Target, the TipAS antibiotic-recognition domain-containing protein from Gemmatimonadota: MSRQRTRGPAAPATPSAFDQARDELFQHVISCGVIGSEPEHQQEWFDETMKYFAERYHELGSRQLAELRVLGERFAAPTKRPEPATA
Parent sequence, an antibody Fv with heavy and light variable chains: VH: EVQLLESGGGLVQPGGSLRLSCAVSGISISTAGFNWVRQAPGKGLEWIGIIYKNGNTNYATWAKGRFTISRDNSKNTVYLQMNSLRAEDTAVYYCARGLPVPPEFSVLRLWGQGTLVTVSS VL: DIQMTQSPSSVSASVGDRVTITCQSSPSISSDYLSWYQQKPGKAPKLLIYEASILKSGVPSRFSGSGSGTDFTLTISSLQPEDFATYYCGGADEDTSSFTFGGGTKVEIK

Backbone model:
Amino acid sequence: MSRQRTRGPAAPATPSAFDQARDELFQHVISCGVIGSEPEHQQEWFDETMKYFAERYHELGSRQLAELRVLGERFAAPTKRPEPATA
Amino acid sequence: EVQLLESGGGLVQPGGSLRLSCAVSGISISTAGFNWVRQAPGKGLEWIGIIYKNGNTNYATWAKGRFTISRDNSKNTVYLQMNSLRAEDTAVYYCARGLPVPPEFSVLRLWGQGTLVTVSS
Amino acid sequence: DIQMTQSPSSVSASVGDRVTITCQSSPSISSDYLSWYQQKPGKAPKLLIYEASILKSGVPSRFSGSGSGTDFTLTISSLQPEDFATYYCGGADEDTSSFTFGGGTKVEIK
């Protein structure tokens, strides 16, 4: 685990790889103007960004990456819940 | 799936101008940075410049003044305008997409097939 | 613009050999901005490694990258027939927001 410290005095709780990936993903959702953008554009952005995260956070399995994506997509939603028409 | 397809290459006389296109499918060009890179026959790769998500541009020092990168979001297409062309501009020109996150210029992640420009004297 | 000095310019090697290619930046750059590309004749380059050591999906694990500051290395641990190609390093400069390729290294059959 490239991000965890394993030596020294009793370390404070080190964020898991999942926690680190979640925090980084949320920062990108904010900085890349993803919040409130059109659903097709959000999907395209997440498709590409999750490929990058899979490589960068290689210790995360496919279930964890899928969960991470769900969290990111919810974070990117507008402040009010979307009420899509019908489709 | 994101795909980049360059076009507009061909034969042009020295002193002429040419505009290359990079048609992008699978993603909006406003969500990522796009680069132009060239390669003269038998030579190495040479970075030309980038257009960022916000539309700002930056260029290699040698390219400033003669080469201009622009885009048309409605056509999902990035352009390279080349002016005052010389024989040494003969090359295959590639477009390449950076990371979907900052810094967009840090890596050239996905490449098109390239388009050949020949400047013949 | 930064300078990227790549060596050697060519290497002749046999299948199974370990091949090491180096790239030096002037000035130093963050490892976050160093990447490696493979190009076969008539084809576009493709990304192998970025952020100095992160392997792009689909790239075989025999490729690895290391280094920091001014000195970076691409290693092919056991050369395969499909690895005969030209390799480029690329470095980005945060101060000028620009990108520069190294001169390339051609890996040829011995």
């Amino acid at each position: 685990m490239s991000r965890q410290r394993t030596r020294g005095p009793a370390a404070p709780a080190t964020p898991s790889a999942f926690d680190q990936a979640r925090d980084e993903l949320f920062q990108h959702v904010i900085s890349c103007g993803v919040i409130g953008s059109e659903p097709e554009h959000q999907q395209e952005w997440f498709d590409e960004t999750m490929k990058y995260f899979a490589e960068r956070y290689h210790e995360l399995g496919s279930r964890q990456l899928a969960e991470l994506r769900v969290l990111g997509e919810r974070f990117a939603a507008p402040t009010k819940r979307p009420e899509p028409a019908t489709a | 799936e994101v795909q980049l397809l360059e076009s507009g290459g061909g034969l042009v006389q020295p002193g002429g101008s040419l505009r290359l296109s990079c048609a992008v499918s699978g993603i909006s060009i406003s969500t990522a940075g796009f680069n132009w890179v060239r390669q003269a026959p038998g030579k190495g790769l040479e970075w030309i410049g980038i257009i960022y998500k916000n539309g700002n541009t930056n260029y290699a020092t040698w390219a400033k003044g003669r080469f201009t990168i622009s885009r048309d979001n409605s056509k999902n297409t990035v352009y390279l305008q080349m002016n005052s062309l010389r024989a040494e501009d003969t090359a295959v020109y590639y477009c390449a997409r950076g990371l979907p996150v900052p810094p967009e210029f840090s890596v050239l992640r996905l490449w098109g097939q390239g388009t050949l420009v020949t400047v013949s004297s | 613009d930064i300078q990227m000095t790549q060596s050697p310019s060519s290497v002749s090697a046999s299948v199974g050999d370990r091949v090491t290619i180096t790239c030096q930046s002037s000035p130093s750059i963050s490892s976050d901005y160093l990447s490696w590309y493979q190009q076969k004749p008539g084809k576009a380059p493709k990304l192998l490694i970025y952020e100095a050591s992160i392997l792009k999906s689909g790239v075989p694990s025999r490729f690895s990258g290391s280094g920091s500051g001014t000195d970076f290395t691409l290693t092919i641990s056991s050369l395969q027939p499909e690895d005969f190609a030209t390799y480029y390093c690329g470095g980005a400069d945060e101060d000028t927001s620009s990108f520069t390729f190294g001169g390339g290294t051609k890996v040829e059959i011995k």

Residues are numbered sequentially along each chain. No laboratory measurements were used: structures and binding effects alike are computed predictions.

The site is a helical surface on the target, where acidic E44, E48 and E55 lie among aromatic W45 and Y52, with H28, C32, T49 and R56 alongside. In the model of the parent sequence, the third heavy-chain loop (CDR-H3) crosses the middle: heavy L99 rests on target Y52, heavy P100 on E48 and T49, and heavy R97 and R109 form salt bridges with E48 and E55. The first heavy-chain loop (CDR-H1) meets E44. The light chain covers E55 and R56, mainly through its second loop (CDR-L2) and Y50 beside it.

Each problem below tests a candidate against the current parent sequence. A candidate that is predicted to do better becomes the next parent.

Problem. In CDR-H3, heavy L99 lies against target Y52. In CDR-H2, heavy K53 makes only marginal contact with target C32. Predict the outcome of heavy K53S/L99I on complex formation with the target.

Solution. Complex formation is predicted to be strongly disfavoured, so the parent sequence stays. The model gives no reliable placement of this candidate, so new contacts cannot be read. Isoleucine branches closer to the backbone than leucine and may fit Y52 less well, but K53S came with it and neither change is isolated.

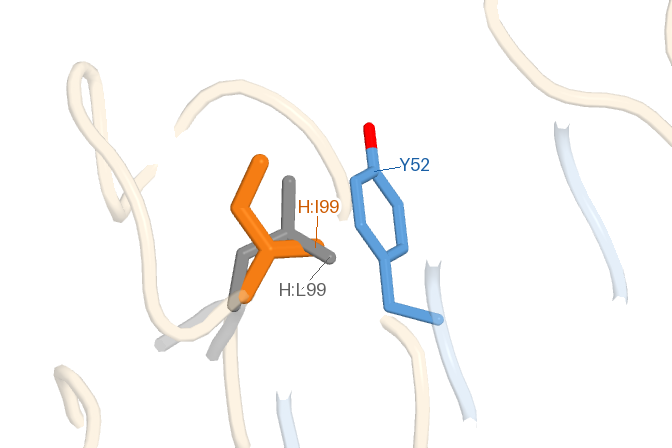
Heavy L99I near target Y52, with the old side chain gray, the new one orange and the target's residues blue. Dashes in these pictures mark polar contacts in a single prediction; the text follows the consensus of the predictions, so the two can differ.

Problem. Both changes are in CDR-L2. Light S57 bonds to target E55 through its backbone and its side chain, while light K56 only grazes E55. Does the light K56R/S57E variant bind the target less well than the parent sequence?

Solution. No, it is predicted to bind about as well; the parent sequence is kept. R56 still only grazes E55. E57 brings a negative charge close to E55, yet its backbone hydrogen bond and its packing remain. Those surviving contacts may offset the repulsion.

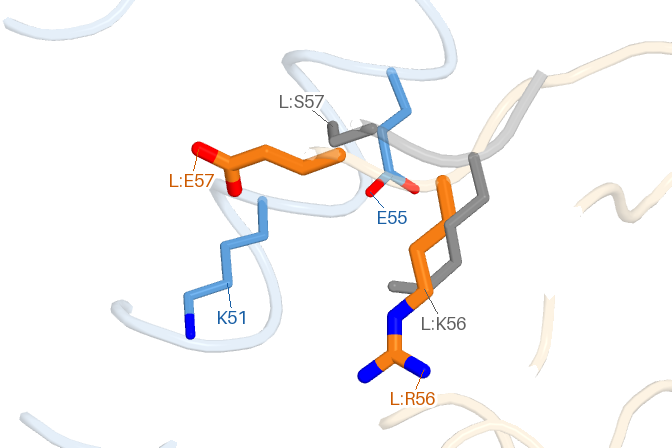
Light S57E and K56R near target K51 and E55.

Problem. Neither light S53, in CDR-L2, nor light D95, in CDR-L3, has a steady contact with the target. How would binding shift if the binder took on light S53D/D95S?

Solution. It would probably strengthen, and this candidate becomes the parent sequence. D53 forms a salt bridge with target R3, while S95 still touches nothing steadily. Elsewhere, heavy T31 now packs on target W45, and heavy R109 loses its packing on Y52. A negative charge near a positively charged target loop is a plausible source of the gain, although D95S is not ruled out.

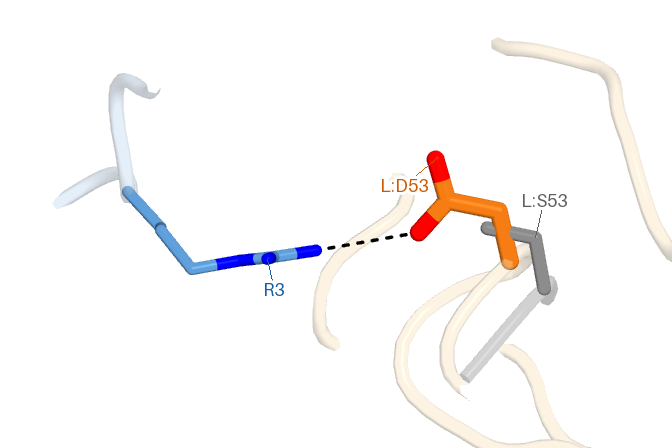
Light S53D near target R3.

Problem. Heavy S30, in CDR-H1, barely reaches target H41. Light I54, in CDR-L2, packs on target E55 and R56. Predict the outcome of heavy S30F/light I54P on complex formation with the target.

Solution. Complex formation is predicted to be strongly disfavoured, and the parent sequence stands. No dependable pose emerges, so the new contacts are unknown. Phenylalanine is far bulkier than serine, and proline offers less hydrophobic reach than isoleucine; either could be responsible.

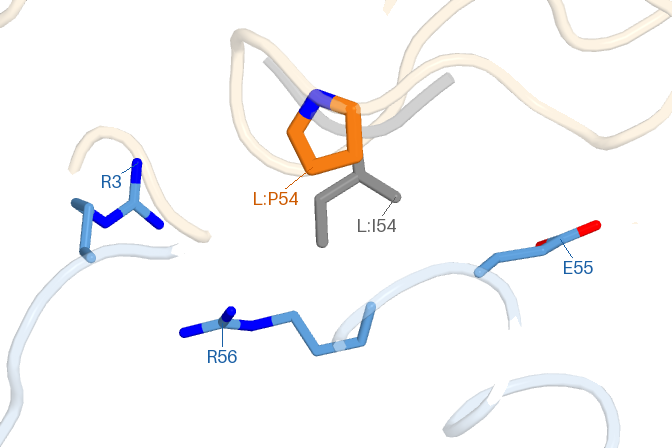
Light I54P near target R3, E55 and R56.

Problem. Heavy L99 still packs on target Y52, and light K56 still only brushes E55. Does the heavy L99V/light K56H variant bind the target less well than the parent sequence?

Solution. Yes, much less well, by prediction, and the parent sequence is retained. Again the complex is not modelled with confidence. Valine is shorter than leucine and may fill the space beside Y52 poorly. K56H could contribute, but the residue it replaces had little contact to lose.

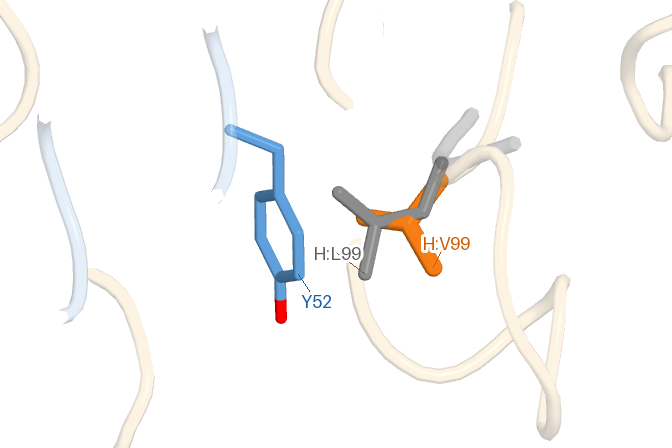
Heavy L99V near target Y52.

Problem. These neighbours sit in CDR-H1. Heavy S30 hardly touches target H41; heavy T31 hydrogen-bonds to E44 and packs on W45. How would binding shift if the binder took on heavy S30G/T31I?

Solution. It would probably strengthen by a large margin, giving a new parent sequence. I31 gives up the hydrogen bond but packs on target H41, E44 and W45, while G30 touches H41 as faintly as serine did. Heavy P102 also gains a backbone hydrogen bond to R3, and light D32 packs on R3. A larger hydrophobic side chain beside W45 is a likely contributor, though the two changes are not separated.

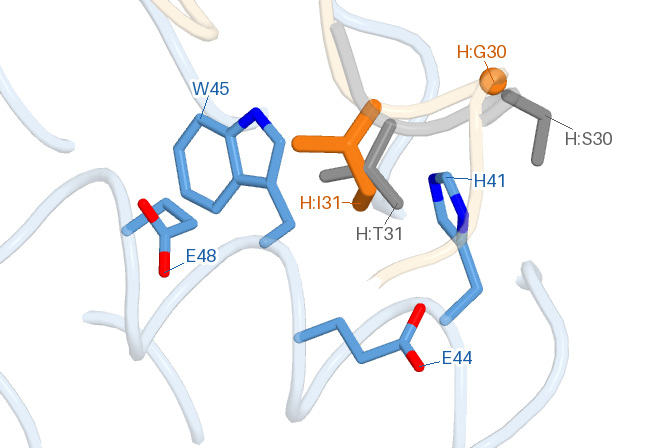
Heavy T31I and S30G near target H41, E44, W45 and E48.

Problem. Heavy I31 now packs on target H41, E44 and W45. Light D32, in CDR-L1, packs on R3 and hydrogen-bonds to its backbone. Predict the outcome of heavy I31Y/light D32S on complex formation with the target.

Solution. Complex formation is predicted to be disfavoured, so the parent sequence is unchanged. Y31 keeps H41 and W45 but loses E44, and S32 has no steady contact. Heavy V2 gains packing on E48, but the heavy P102 bond to R3 and the light-chain salt bridges from E51 to R3 and D53 to R7 disappear. Weaker attraction to the target's arginines is one possible reason; the pair leaves the blame undivided.

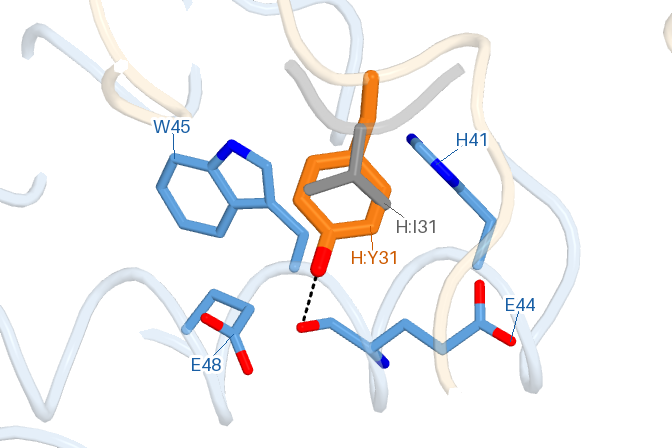
Heavy I31Y near target H41, E44, W45 and E48.

Problem. Both positions are in CDR-H3. Heavy P100 hydrogen-bonds to target W45 through its backbone and packs on E48 and T49. Heavy R109 forms a salt bridge with E55. Does the heavy P100Y/R109E variant bind the target less well than the parent sequence?

Solution. Yes, far less well, according to the prediction; the parent sequence remains. The model cannot settle on a pose. Tyrosine is much bulkier than proline, and glutamate has the same charge as E55, so either change could be harmful.

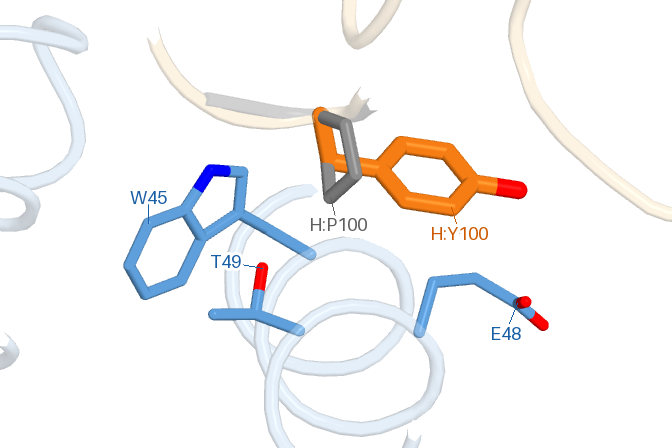
Heavy P100Y near target W45, E48 and T49.

Problem. Heavy K53 just touches target C32 and W45, while light I54 packs on E55 and R56. How would binding shift if the binder took on heavy K53R/light I54Y?

Solution. It would likely weaken substantially, and the parent sequence is kept. This time the new contacts are visible: R53 packs on C32 and hydrogen-bonds to its backbone, and Y54 hydrogen-bonds to R56 and packs on it but no longer packs on E55. Heavy R97 loses its packing on E48, heavy V101 its packing on Y52, and heavy P102 its bond to R3. Other contacts appear, including heavy S28 to E44, so the contacts alone do not explain so large a drop.

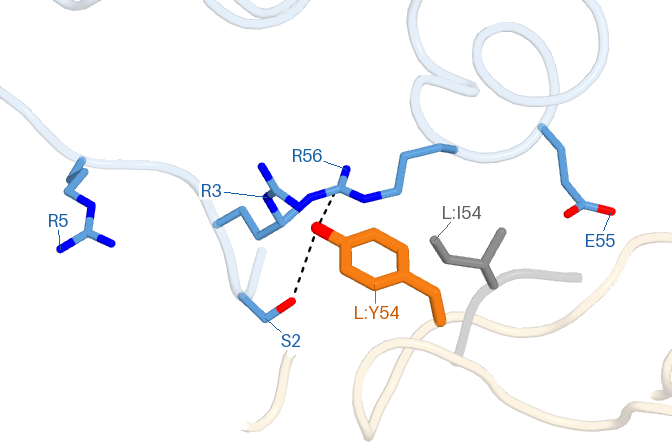
Light I54Y near target S2, R3, R5, E55 and R56.

Problem. Heavy R109 holds its salt bridge with target E55. Light E94, in CDR-L3, scarcely touches M1. Predict the outcome of heavy R109E/light E94Q on complex formation with the target.

Solution. Complex formation is predicted to be disfavoured, and the parent sequence stays. E109 sits near E55 with the same charge, and Q94 has no steady contact. Light K56 now forms a salt bridge with E55, but several contacts with C32 and R3 are lost. Swapping attraction for repulsion at E55 is the likeliest reason, since E94 had little contact to lose.

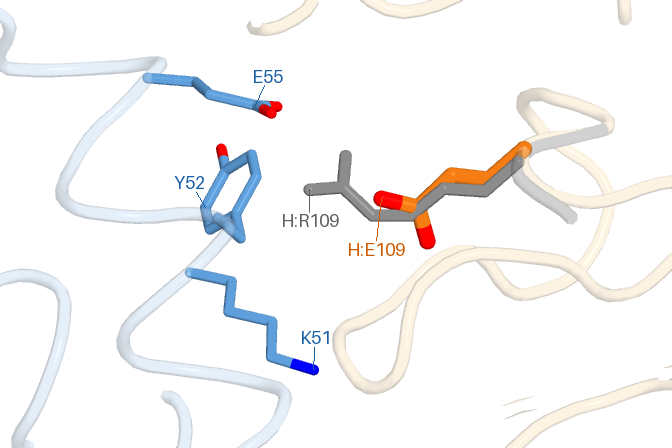
Heavy R109E near target K51, Y52 and E55.

Problem. Heavy S28, in CDR-H1, and heavy P102, in CDR-H3, use their backbones to hydrogen-bond to target E44 and R3 respectively. Does the heavy S28R/P102L variant bind the target less well than the parent sequence?

Solution. No, just as well, the prediction says; the parent sequence is not replaced. Both backbone bonds survive. R28 adds packing on E44 and a salt bridge with E40, and L102 packs on S31. Meanwhile heavy V101 leaves C32 and light D32 loses its contacts with R3. Gains and losses may cancel.

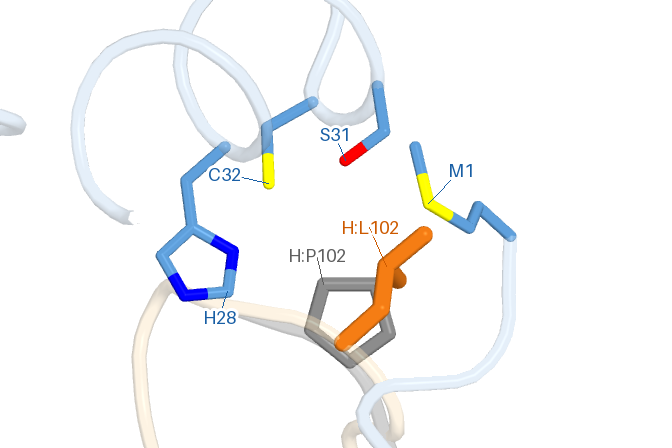
Heavy P102L near target M1, H28, S31 and C32.

Problem. Light Y33, in CDR-L1, hydrogen-bonds to the backbone of target M1. Light Y50, beside CDR-L2, packs on Y52 and E55 and hydrogen-bonds to E55. How would binding shift if the binder took on light Y33R/Y50R?

Solution. It would probably weaken severely, so the parent sequence holds. No trustworthy arrangement of the complex is found. Arginine could attract E55, but it lacks the aromatic ring that Y50 lays against Y52. That loss may matter, though the effects of the two changes cannot be told apart.

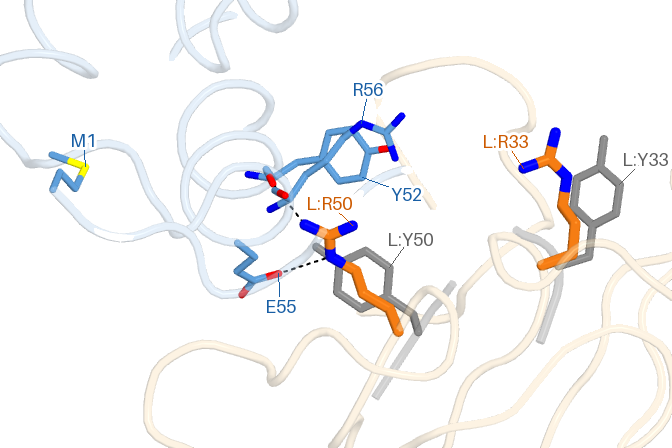
Light Y50R and Y33R near target M1, Y52, E55 and R56.

Problem. Heavy K53 makes slight contact with target C32 and W45, and heavy R109 is paired with E55. Predict the outcome of heavy K53R/R109Y on complex formation with the target.

Solution. Complex formation is predicted to be favoured, and this candidate becomes the parent sequence. R53 packs on C32. Y109 replaces the salt bridge with a hydrogen bond to E55 and also packs on it. Heavy V101 loses C32, and light D53 loses R7. Tyrosine may help by combining a polar group with an aromatic surface, but R53 may share the credit.

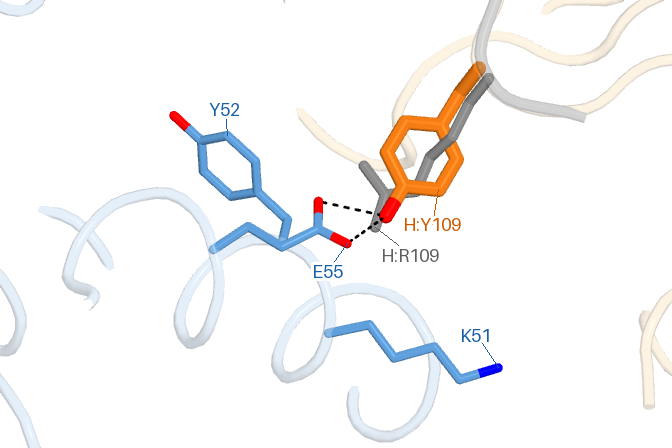
Heavy R109Y near target K51, Y52 and E55.

Problem. Light D32 now barely touches target R3, and light D53 forms a salt bridge with R5. Does the light D32S/D53E variant bind the target less well than the parent sequence?

Solution. No, it is predicted to bind equally well, and the parent sequence is left as it is. Neither S32 nor E53 keeps a steady contact, so the contacts do not explain the unchanged result. E53 does preserve the negative charge near the target's arginines, which may be enough.

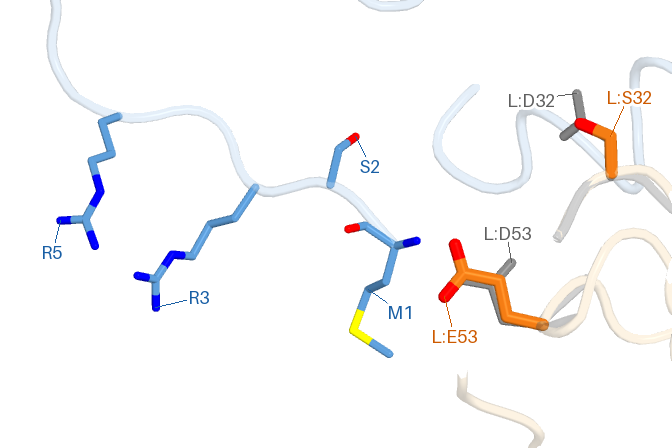
Light D32S and D53E near target M1, S2, R3 and R5.

Problem. Heavy Y52, in CDR-H2, and light S97, in CDR-L3, have no steady contact with the target. How would binding shift if the binder took on heavy Y52L/light S97Q?

Solution. It would probably not shift, and the parent sequence carries on. L52 and Q97 also stay out of steady contact, although heavy V2 gains packing on target E48. Changes away from the interface have little to disturb, which fits the result.

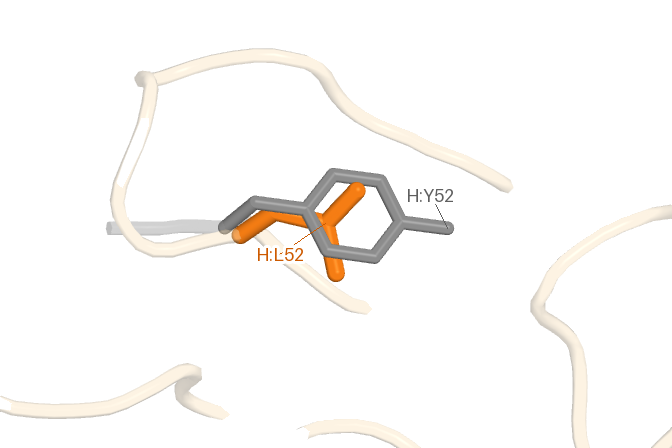
Heavy Y52L, with no target residue close enough to be drawn.

Problem. In CDR-H3, heavy L99 packs on target Y52, while heavy Y109 packs on E55 and hydrogen-bonds to it. Predict the outcome of heavy L99V/Y109F on complex formation with the target.

Solution. Complex formation is predicted to be strongly disfavoured; the parent sequence remains. V99 still packs on Y52, and F109 packs on Y52 and E55 but has no hydroxyl to bond with E55. Light I54 also loses its packing on E55 and R56. The missing polar link is a plausible cost, with L99V a second suspect.

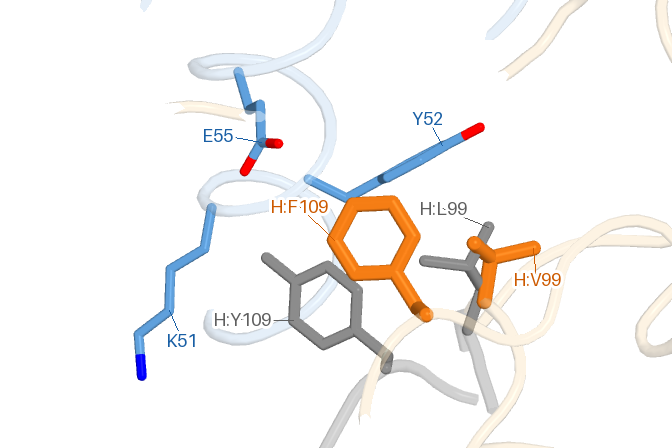
Heavy Y109F and L99V near target K51, Y52 and E55.

Problem. Heavy G26, in CDR-H1, just grazes target E44. Heavy P100 bonds to W45 through its backbone and packs on E48 and T49. Does the heavy G26A/P100Y variant bind the target less well than the parent sequence?

Solution. Yes, markedly less well, by prediction, and the parent sequence is kept. A26 grazes E44 as before. Y100 packs on W45 and E48 but loses the backbone bond and T49, while heavy I27 leaves E48 and heavy I31 leaves E44. Tyrosine's bulk may disturb this close contact, though G26A is not excluded.

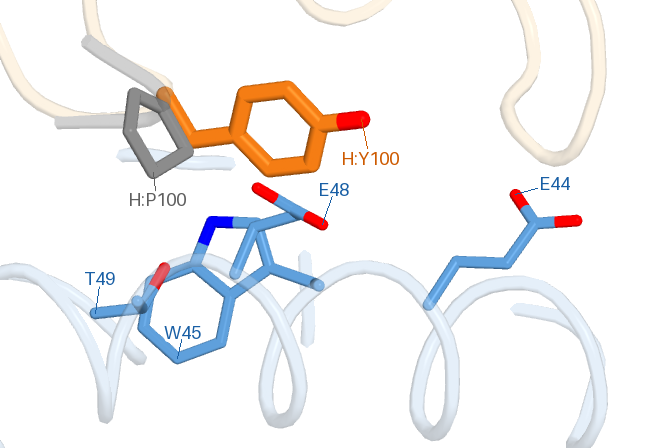
Heavy P100Y near target E44, W45, E48 and T49.

Problem. In CDR-L2, light E51 forms salt bridges with target R3 and R56 and hydrogen-bonds to Y52. Light L55 only skims E55. How would binding shift if the binder took on light E51D/L55D?

Solution. It would probably not shift, so the parent sequence is unchanged. D51 loses the bond to Y52 but keeps both salt bridges, and D55 still only skims E55. Retaining the negative charge at position 51 may be what counts.

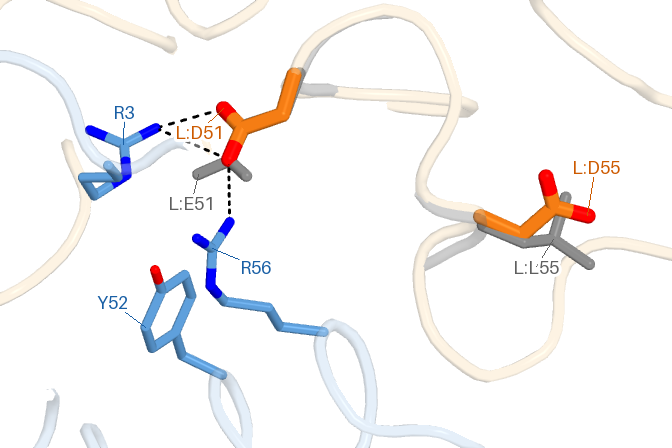
Light E51D and L55D near target R3, Y52 and R56.

The best design overall is the parent sequence reached with heavy K53R/R109Y. It also carries heavy S30G/T31I and light S53D/D95S, and is predicted to bind far better than the starting design: VH: EVQLLESGGGLVQPGGSLRLSCAVSGISIGIAGFNWVRQAPGKGLEWIGIIYRNGNTNYATWAKGRFTISRDNSKNTVYLQMNSLRAEDTAVYYCARGLPVPPEFSVLYLWGQGTLVTVSS VL: DIQMTQSPSSVSASVGDRVTITCQSSPSISSDYLSWYQQKPGKAPKLLIYEADILKSGVPSRFSGSGSGTDFTLTISSLQPEDFATYYCGGADESTSSFTFGGGTKVEIK

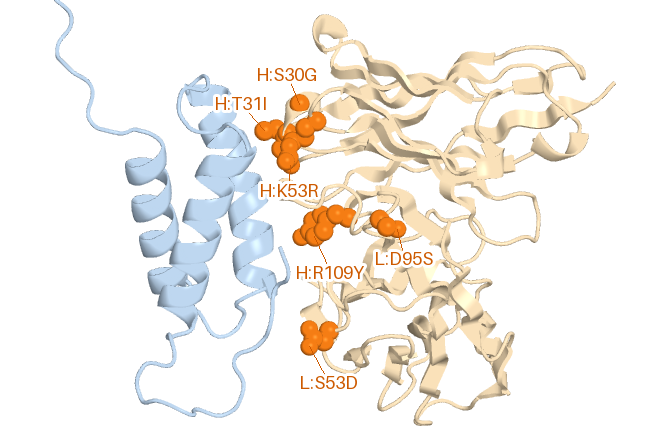
The whole final complex, with the target pale blue, the binder pale orange and the side chains that differ from the start as orange spheres.

What does this target want from a binder? The predictions favor a hydrophobic and aromatic core edged with well-placed charge. At heavy 99, facing Y52, they favor leucine: every candidate with isoleucine or valine there fares far worse, though always with a second change. At heavy 100, proline suits the surface by W45, E48 and T49, and both candidates with tyrosine do badly. At heavy 31, isoleucine against W45 looks better than threonine or tyrosine, again without an isolated test.

Near E55, heavy 109 seems to want a side chain that can both pack and bond. Tyrosine appears in the best design, arginine is workable, and glutamate and phenylalanine appear only in losing pairs. Light I54 should probably stay hydrophobic, and light Y50 aromatic, with the same caution. Toward R3, R5 and R56, negative charge at light 51 and 53 is favored, and aspartate or glutamate seems to serve at either.

The main things to avoid are bulk at heavy 100, trimming or reshaping heavy L99, and negative charge at heavy 109. Like charge is not always costly, however, since light S57E is tolerated. Nor does a new contact guarantee a gain, as heavy S28R/P102L shows.